Designing a helical minibinder for a Rhodothermus marinus nucleotidyltransferase family protein

The target is a nucleotidyltransferase family protein from Rhodothermus marinus, or possibly one domain of it.

Target sequence: MQTNTVELAEVLRQAVAILKAFGVRKVVLFGSAARGKPEISLQLGDLDLACEGLPATRFFEALGRLLRTLPIPVDLIDLEDPALPQTLRARVLQEGIILYEEDTPDAASVGN

Starting binder: MDEEDLRYVKIYLEKWRRKAESLERELEMSGASDREELRKMYEYVEENIYRMEKYIEEVEEELQ

A model of the two together, with the target as the first chain:
């Protein structure tokens, strides 16, 4: 199972593509895959993702789409959830790898 | 969302219920310095269980 670095990259591309379709602004990988141990994520059947910009009303719809579509189960947390413990949020941001972040250039305020 | 998507969310709900049970056990064993952090995590997990249960209920009504 550890032979599939290409498979993990494809799973991550799929996850990002799905979440972008729901309007997220940011996707972060955390947990064992972010710490350089993707084989643990694949063996345990869990891939840890966090996001910003996903409307709360669509969170479980997006989660269901990920769970149905991806070949392994994923965990998804909303970094903007007011109930999220600050220590968990900080941990995700400290160890996480940004997979996608929408460009919001300062030039957008110039009058586009 | 169809019945197959809903099935996956229900499996995920059970995962969170087991996480809540594990946190309850940790709270019983915790020292004073860790208890407040564990309680916040437990409350977060319980809130997500509640939200998933409400989501499932709403989707099931739509599928009828």
């Amino acid at each position: 199972m550890q032979t599939n670095t290409v498979e993990l990259a494809e799973v991550l591309r799929q996850a990002v593509a799905i979440l972008k379709a729901f309007g997220v602004r940011k996707v972060v990988l955390f947990g064992s895959a972010a710490r350089g141990k993707p084989e643990i994520s694949l063996q345990l059947g869990d891939l840890d993702l966090a996001c910003e910009g996903l409307p709360a009303t669509r969170f479980f719809e997006a989660l269901g789409r990920l769970l149905r579509t991806l070949p392994i189960p994923v965990d998804l947390i909303d970094l903007e959830d007011p109930a999220l413990p600050q220590t968990l949020r900080a941990r995700v941001l400290q160890e996480g790898i940004i997979l996608y972040e929408e460009d919001t250039p300062d030039a957008a305020s110039v009058g586009n | 969302m169809d019945e197959e998507d809903l099935r996956y969310v229900k499996i995920y709900l059970e995962k969170w219920r087991r996480k809540a049970e594990s946190l309850e056990r940790e709270l019983e064993m915790s020292g004073a310095s860790d208890r407040e952090e564990l309680r916040k995590m437990y409350e977060y997990v319980e809130e997500n269980i509640y939200r998933m249960e409400k989501y499932i209920e709403e989707v099931e009504e739509e599928l009828q």

The site spans the target's helix from Phe59 to Arg68, its strand from Val74 to Ile77, and the loop and helix from Asp81 to Leu88. The 64-residue binder meets it with two helices. All structures and outcomes here are model predictions, and none has been checked by experiment. Each variant is built on and compared with the baseline, the best design so far. Replacements are always in the binder, and the partners they contact belong to the target.

1. Tyr44 in helix 2 rests against the target's Ala83, Leu84 and Pro85, while Asn48 only grazes Phe60 and Asp81. Do Tyr44Trp and Asn48Met make a better or a worse binder? A better one, as predicted, and this becomes the baseline. Trp44 also reaches Ile77 and Leu88, Met48 settles against Phe59 and Phe60, and the binder's Asp5 now meets Gly64. Larger nonpolar side chains probably cover this hydrophobic surface more fully, though their shares cannot be separated.

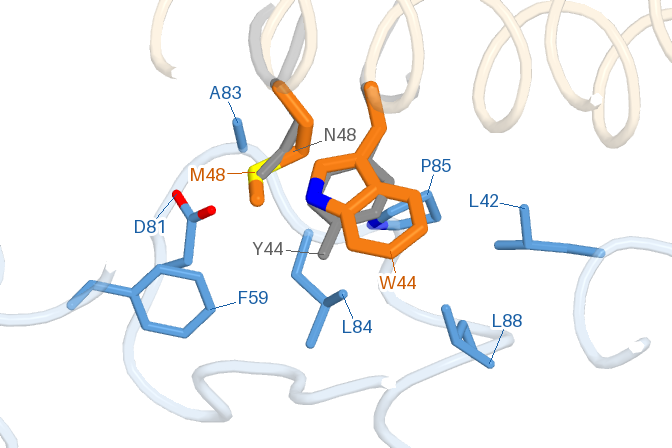
Tyr44Trp and Asn48Met near the target's Phe59, Ala83, Leu84, Pro85 and Leu88, with old side chains gray, new ones orange and target residues blue. The close-ups each come from a single predicted structure, whose polar contacts are dashed; a bond that most other predictions lack is treated as absent in the text.

2. Asp5 in helix 1 touches Gly64 and forms salt bridges with Arg65 and Arg68, while Met41 in helix 2 lies against Pro85 and Leu88. Are Asp5Tyr and Met41Tyr beneficial, detrimental or neutral? Detrimental, by prediction, so both are dropped. Tyr5 touches both arginines and hydrogen-bonds to Arg65, but cannot pair with their charges. Tyr41 keeps only Leu88, perhaps because a rigid ring fits less readily than methionine.

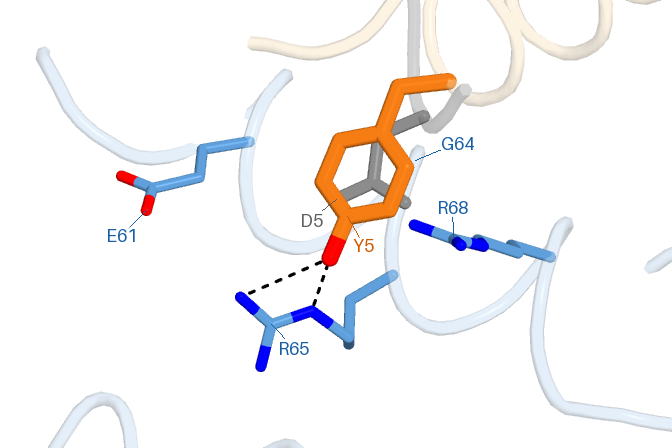
Asp5Tyr beside the target's Gly64, Arg65 and Arg68.

3. Tyr12 in helix 1 lies against Leu63, Leu67 and Asp75, hydrogen-bonding to the last. Glu37 in helix 2 hydrogen-bonds to Thr87. Are Tyr12Val and Glu37Leu good or bad for binding? Very bad, in the model, and the baseline stands. Val12 reaches only Leu63, Leu37 merely skims Thr87 and Arg91, and the binder's Met41 loses Leu88. Lost coverage and lost hydrogen bonds probably both matter.

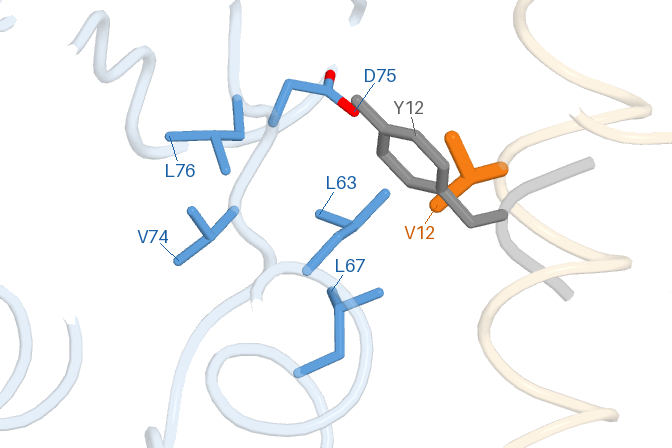
Tyr12Val with the target's Leu63, Leu67 and Asp75.

4. Arg51 in helix 2 leans on Phe60 and forms a salt bridge with Asp81, while Tyr12 links the target's leucines to Asp75. What do Tyr12Leu and Arg51Gln do to binding? They are predicted to weaken it greatly and are discarded. The model cannot place this binder reliably, so its contacts are unknown. Removing a polar anchor from each helix at once may be too costly.

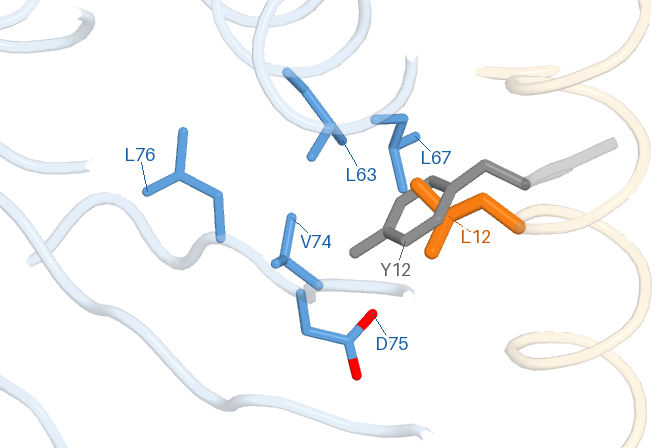
Tyr12Leu near the target's Leu63, Leu67 and Asp75.

5. Glu26 in helix 1 has no lasting partner, Met52 in helix 2 touches Phe60, and Arg51 spans Phe60 and Asp81. Would Glu26Lys, Arg51Phe and Met52Trp give a better or a worse binder? A far worse one, by prediction, and none is kept. Again the binder's placement is uncertain. Losing the Asp81 salt bridge or crowding Phe60 could be responsible, but there are no contacts to confirm either.

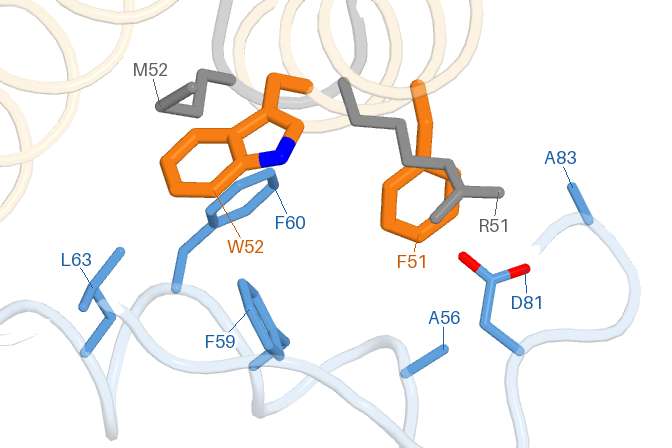
Arg51Phe and Met52Trp around the target's Phe59, Phe60 and Asp81.

6. In helix 1, Glu4 rests on Arg68 and Val9 brushes Phe60 and Gly64. Which label suits Glu4Gln with Val9Ile: beneficial, detrimental or neutral? Neutral, as computed, leaving the baseline unchanged. Gln4 stays against Arg68 and hydrogen-bonds to it, while Ile9 reaches Leu63 and Gly64. These added contacts bring no evident gain, possibly offset by the lost negative charge.

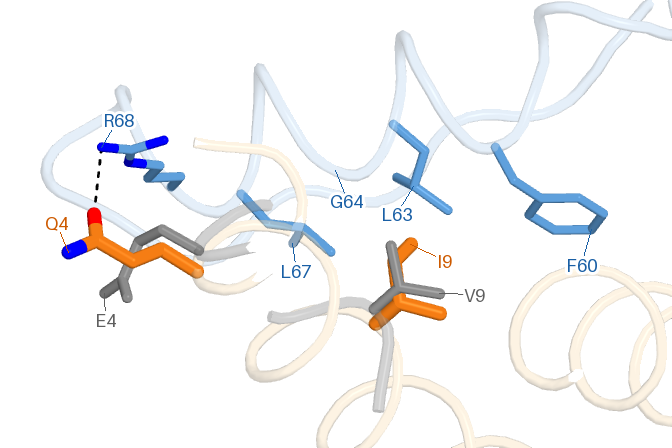
Val9Ile and Glu4Gln beside the target's Leu63, Gly64 and Arg68.

7. Glu4 touches Arg68, Tyr12 contacts Leu63, Leu67 and Asp75, and Met41 covers Pro85 and Leu88. Good or bad for binding: Glu4Asp, Tyr12Phe and Met41Ile? Bad, the model predicts, so they are set aside. Phe12 keeps its neighbours but lacks the hydroxyl that bonds to Asp75. Asp4 and Ile41 hardly reach Arg68 and Pro85, respectively. The binder's Lys40 gains Pro85, but its Asp5 loses Gly64 and the Arg65 salt bridge. Several small losses probably add up.

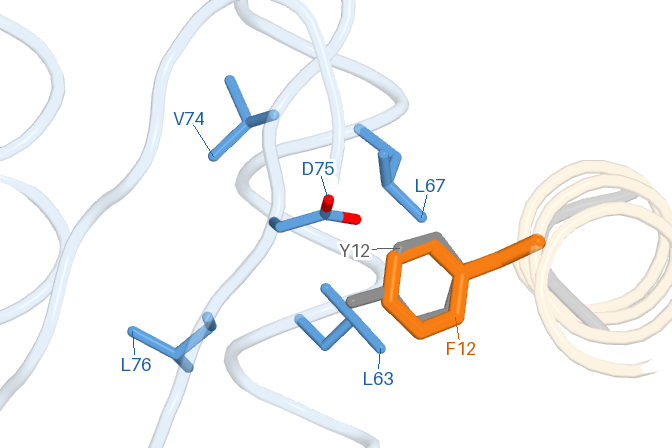
Tyr12Phe with the target's Leu63, Leu67 and Asp75.

8. Met1, in the binder's opening loop, grazes Glu61, and Glu26 makes no consistent contact. What do Met1Lys and Glu26Phe do to binding? Nothing notable; predicted binding holds steady and the baseline stays. Lys1 makes a backbone hydrogen bond to Arg68, and Phe26 finds no partner. A bond at a flexible chain end may be worth little.

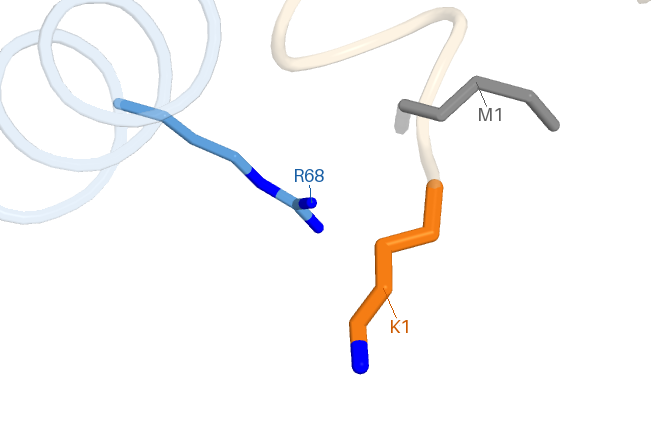
Met1Lys by the target's Arg68, with the old binder laid onto the new pose.

9. Lys15 in helix 1 forms a salt bridge with Asp75, while Val45 in helix 2 has no regular target contact. Do Lys15Leu and Val45Ile make the binder better or worse? Much worse, in the prediction, and neither is retained. Leu15 only skims the target's Leu44, Ile45 still has no partner, and the binder's Asp5 loses Gly64. The lost charge pair is the likeliest cause, though Ile45 could disturb the binder's own fold.

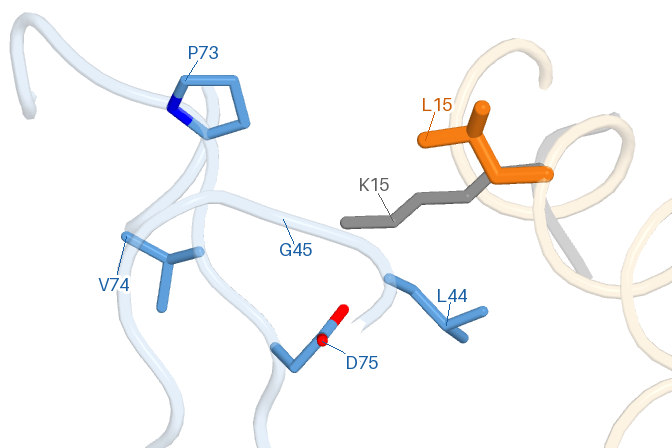
Lys15Leu near the target's Leu44 and Asp75.

10. Asp2 in the opening loop pairs with Arg68, Tyr8 in helix 1 lies across Leu67 and Arg68, and Glu37 bonds to Thr87. Is the combination of Asp2Thr, Tyr8Met and Glu37Ile beneficial, detrimental or neutral? Detrimental, as modelled, so the baseline remains. Met8 retains both partners, but Thr2 has none, Ile37 scarcely reaches Thr87, and the binder's Asp5 leaves Gly64. The lost salt bridge and hydrogen bond are plausible causes.

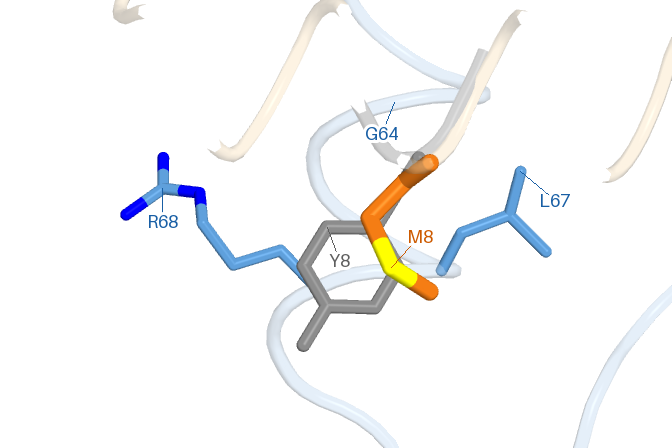
Tyr8Met against the target's Leu67 and Arg68.

11. Asp5 pairs with Arg65 and Arg68, Tyr8 covers Leu67 and Arg68, and Met52 touches Phe60. Are Asp5Gln, Tyr8Glu and Met52Phe good or bad for binding? Bad, by prediction, and they are dropped. Gln5 touches Gly64 and Arg68 without salt bridges, and Glu8 keeps only Leu67, a poor partner for a charge. Phe52 adds Leu63, apparently without making up the difference.

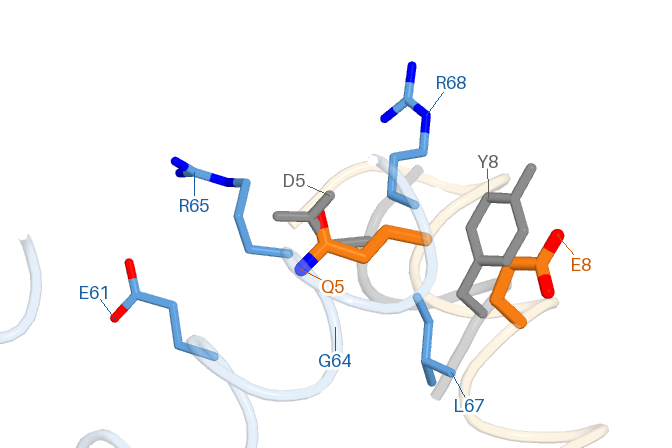
Asp5Gln and Tyr8Glu along the target's Gly64, Arg65, Leu67 and Arg68.

12. Asp5 and Tyr8 have those same partners, while Lys19 in helix 1 just brushes the target's Leu44 and Asp75. What do Asp5Glu, Tyr8Phe and Lys19Arg do to binding? They strengthen predicted binding, and all enter the baseline. Glu5 lies along Gly64, Arg65 and Arg68 with a salt bridge to Arg65, Phe8 keeps Leu67 and Arg68, and Arg19 forms a salt bridge with Asp75. Greater reach with unchanged charges may explain the gain, though no replacement is isolated.

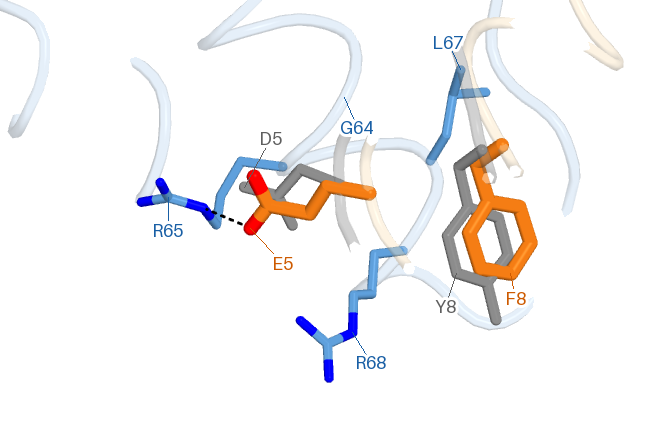
Asp5Glu and Tyr8Phe along the target's Gly64, Arg65, Leu67 and Arg68.

13. Glu4 rests on Arg68, and Tyr55 in helix 2 on Phe60. Do Glu4Asp and Tyr55Trp yield a better or a worse binder? Neither; it is predicted to stay comparable, and the baseline is kept. Asp4 still touches Arg68, while Trp55 keeps Phe60 and adds Glu61. Preserving the acid and the aromatic character seems sufficient here.

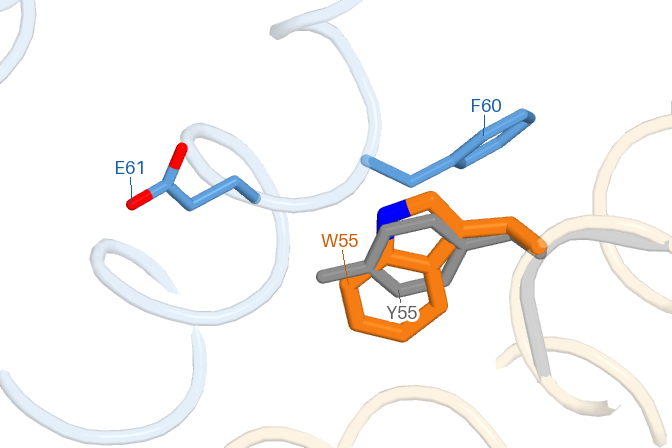
Tyr55Trp beside the target's Phe60 and Glu61.

14. Asp2 pairs with Arg68, Tyr12 hydrogen-bonds to Asp75, and Arg51 pairs with Asp81. Should Asp2Leu, Tyr12Phe and Arg51Asn be called beneficial, detrimental or neutral? Detrimental, according to the model, so none carries forward. Phe12 keeps its packing and Asn51 still touches Phe60, but Leu2 has no partner and those polar links vanish. The binder's Glu47 also sits close to the target's Asp81, so repulsion may add to the cost.

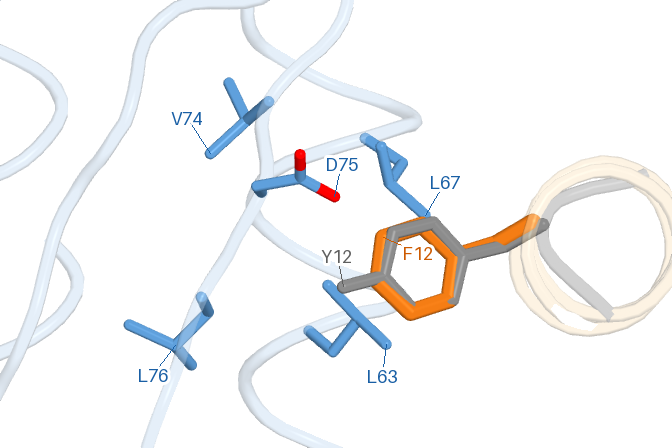
Tyr12Phe near the target's Leu63, Leu67 and Asp75.

15. Tyr12 contacts Leu63, Leu67 and Asp75, and Tyr55 lies against Phe60. Good or bad for binding: Tyr12Gln with Tyr55Leu? Very bad, as computed, and both are discarded. Gln12 touches the leucines but misses Asp75, Leu55 stays on Phe60, and the binder's Lys40 gains Pro85. Position 12 seems to need both ring and hydroxyl: variants with phenylalanine fall back, and those without a ring fall further, although each carries other replacements.

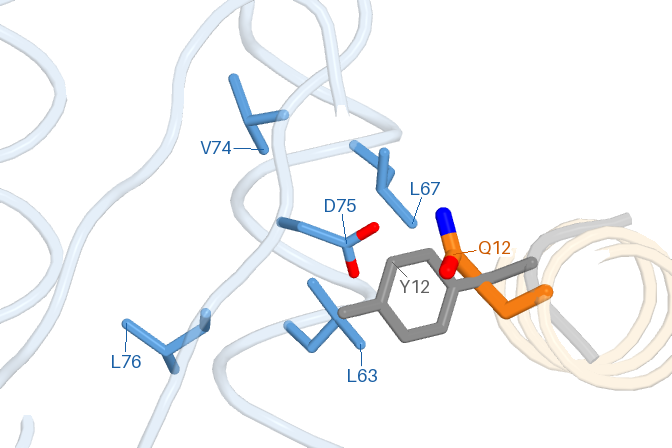
Tyr12Gln among the target's Leu63, Leu67 and Asp75.

16. Glu5 runs along Gly64, Arg65 and Arg68, pairing with Arg65, and Phe8 covers Leu67 and Arg68. What do Glu5Asp and Phe8Gly do to binding? They weaken it, in the prediction, so the baseline holds. Asp5 keeps only Arg68, with a salt bridge, and Gly8 hardly meets Leu67. The binder's Glu4 also loses Arg68, and its Tyr12 loses the Asp75 hydrogen bond. Glycine probably leaves a gap and loosens the helix.

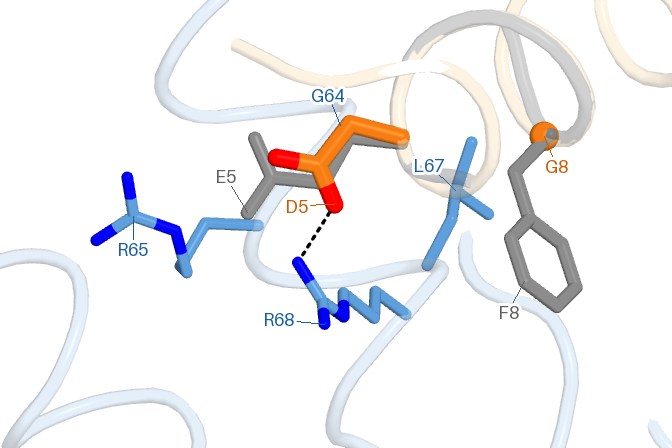
Glu5Asp and Phe8Gly by the target's Gly64, Arg65, Leu67 and Arg68.

17. Met1 lightly brushes Phe60 and Glu61, while Glu57 in helix 2 has no steady partner. Do Met1Pro and Glu57Pro make a better or a worse binder? A better one, by prediction, and both join the baseline. Pro1 sits against Glu61, Pro57 has no partner, and the binder's Lys15 loses a salt bridge with the target's Asp46. These contacts do not readily explain the gain, especially as proline usually disrupts helices.

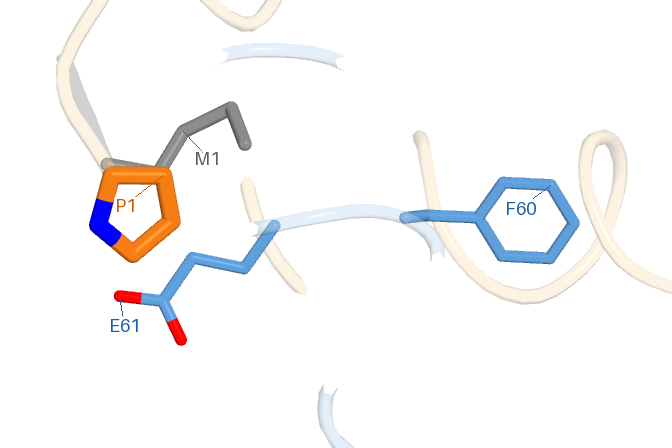
Met1Pro beside the target's Phe60 and Glu61.

The best design overall is variant 17, predicted to be far better than the start and to have a confidently modelled interface. It carries Met1Pro, Asp5Glu, Tyr8Phe, Lys19Arg, Tyr44Trp, Asn48Met and Glu57Pro.

Final binder: PDEEELRFVKIYLEKWRRRAESLERELEMSGASDREELRKMYEWVEEMIYRMEKYIPEVEEELQ

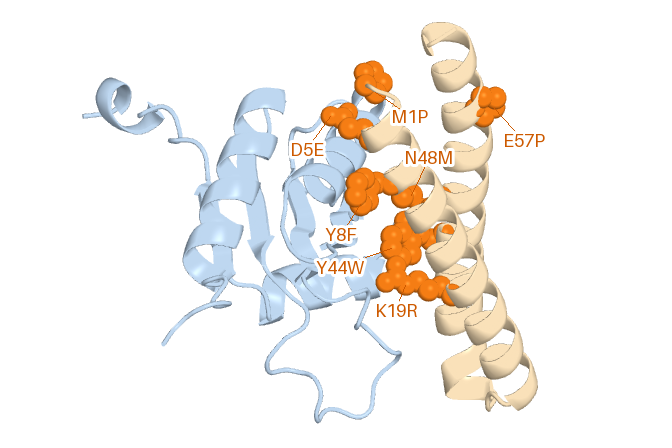
The final complex, with the target pale blue, the binder pale orange and side chains that differ from the start as orange spheres.

What does this target want from a binder? Along helix 1 and the loop before it, the predictions favor acids at positions 2 and 5 facing the target's Arg65 and Arg68, and an aromatic ring at 8 over Leu67. They favor tyrosine at 12, which covers Leu63 and Leu67 and, in the final design, hydrogen-bonds to Asp75 and the Leu76 backbone. The binder's Lys15 and Arg19 supply positive charge to the target's Asp75.

On helix 2, they favor large nonpolar side chains: Met41 and Trp44 over the target's Pro85 and Leu88, and Met48, Met52 and an aromatic residue at 55 around its Phe60. The binder's Glu37 and Arg51 provide polar links to the target's Thr87 and Asp81. Binder positions 4, 9 and 26 appear more tolerant.

Since replacements always come in groups, these preferences are inferences. The predictions argue against removing the ring at binder position 8 or 12, losing the hydroxyl at 12, or trading the charged side chains at 2, 5, 15, 37 and 51 for uncharged ones.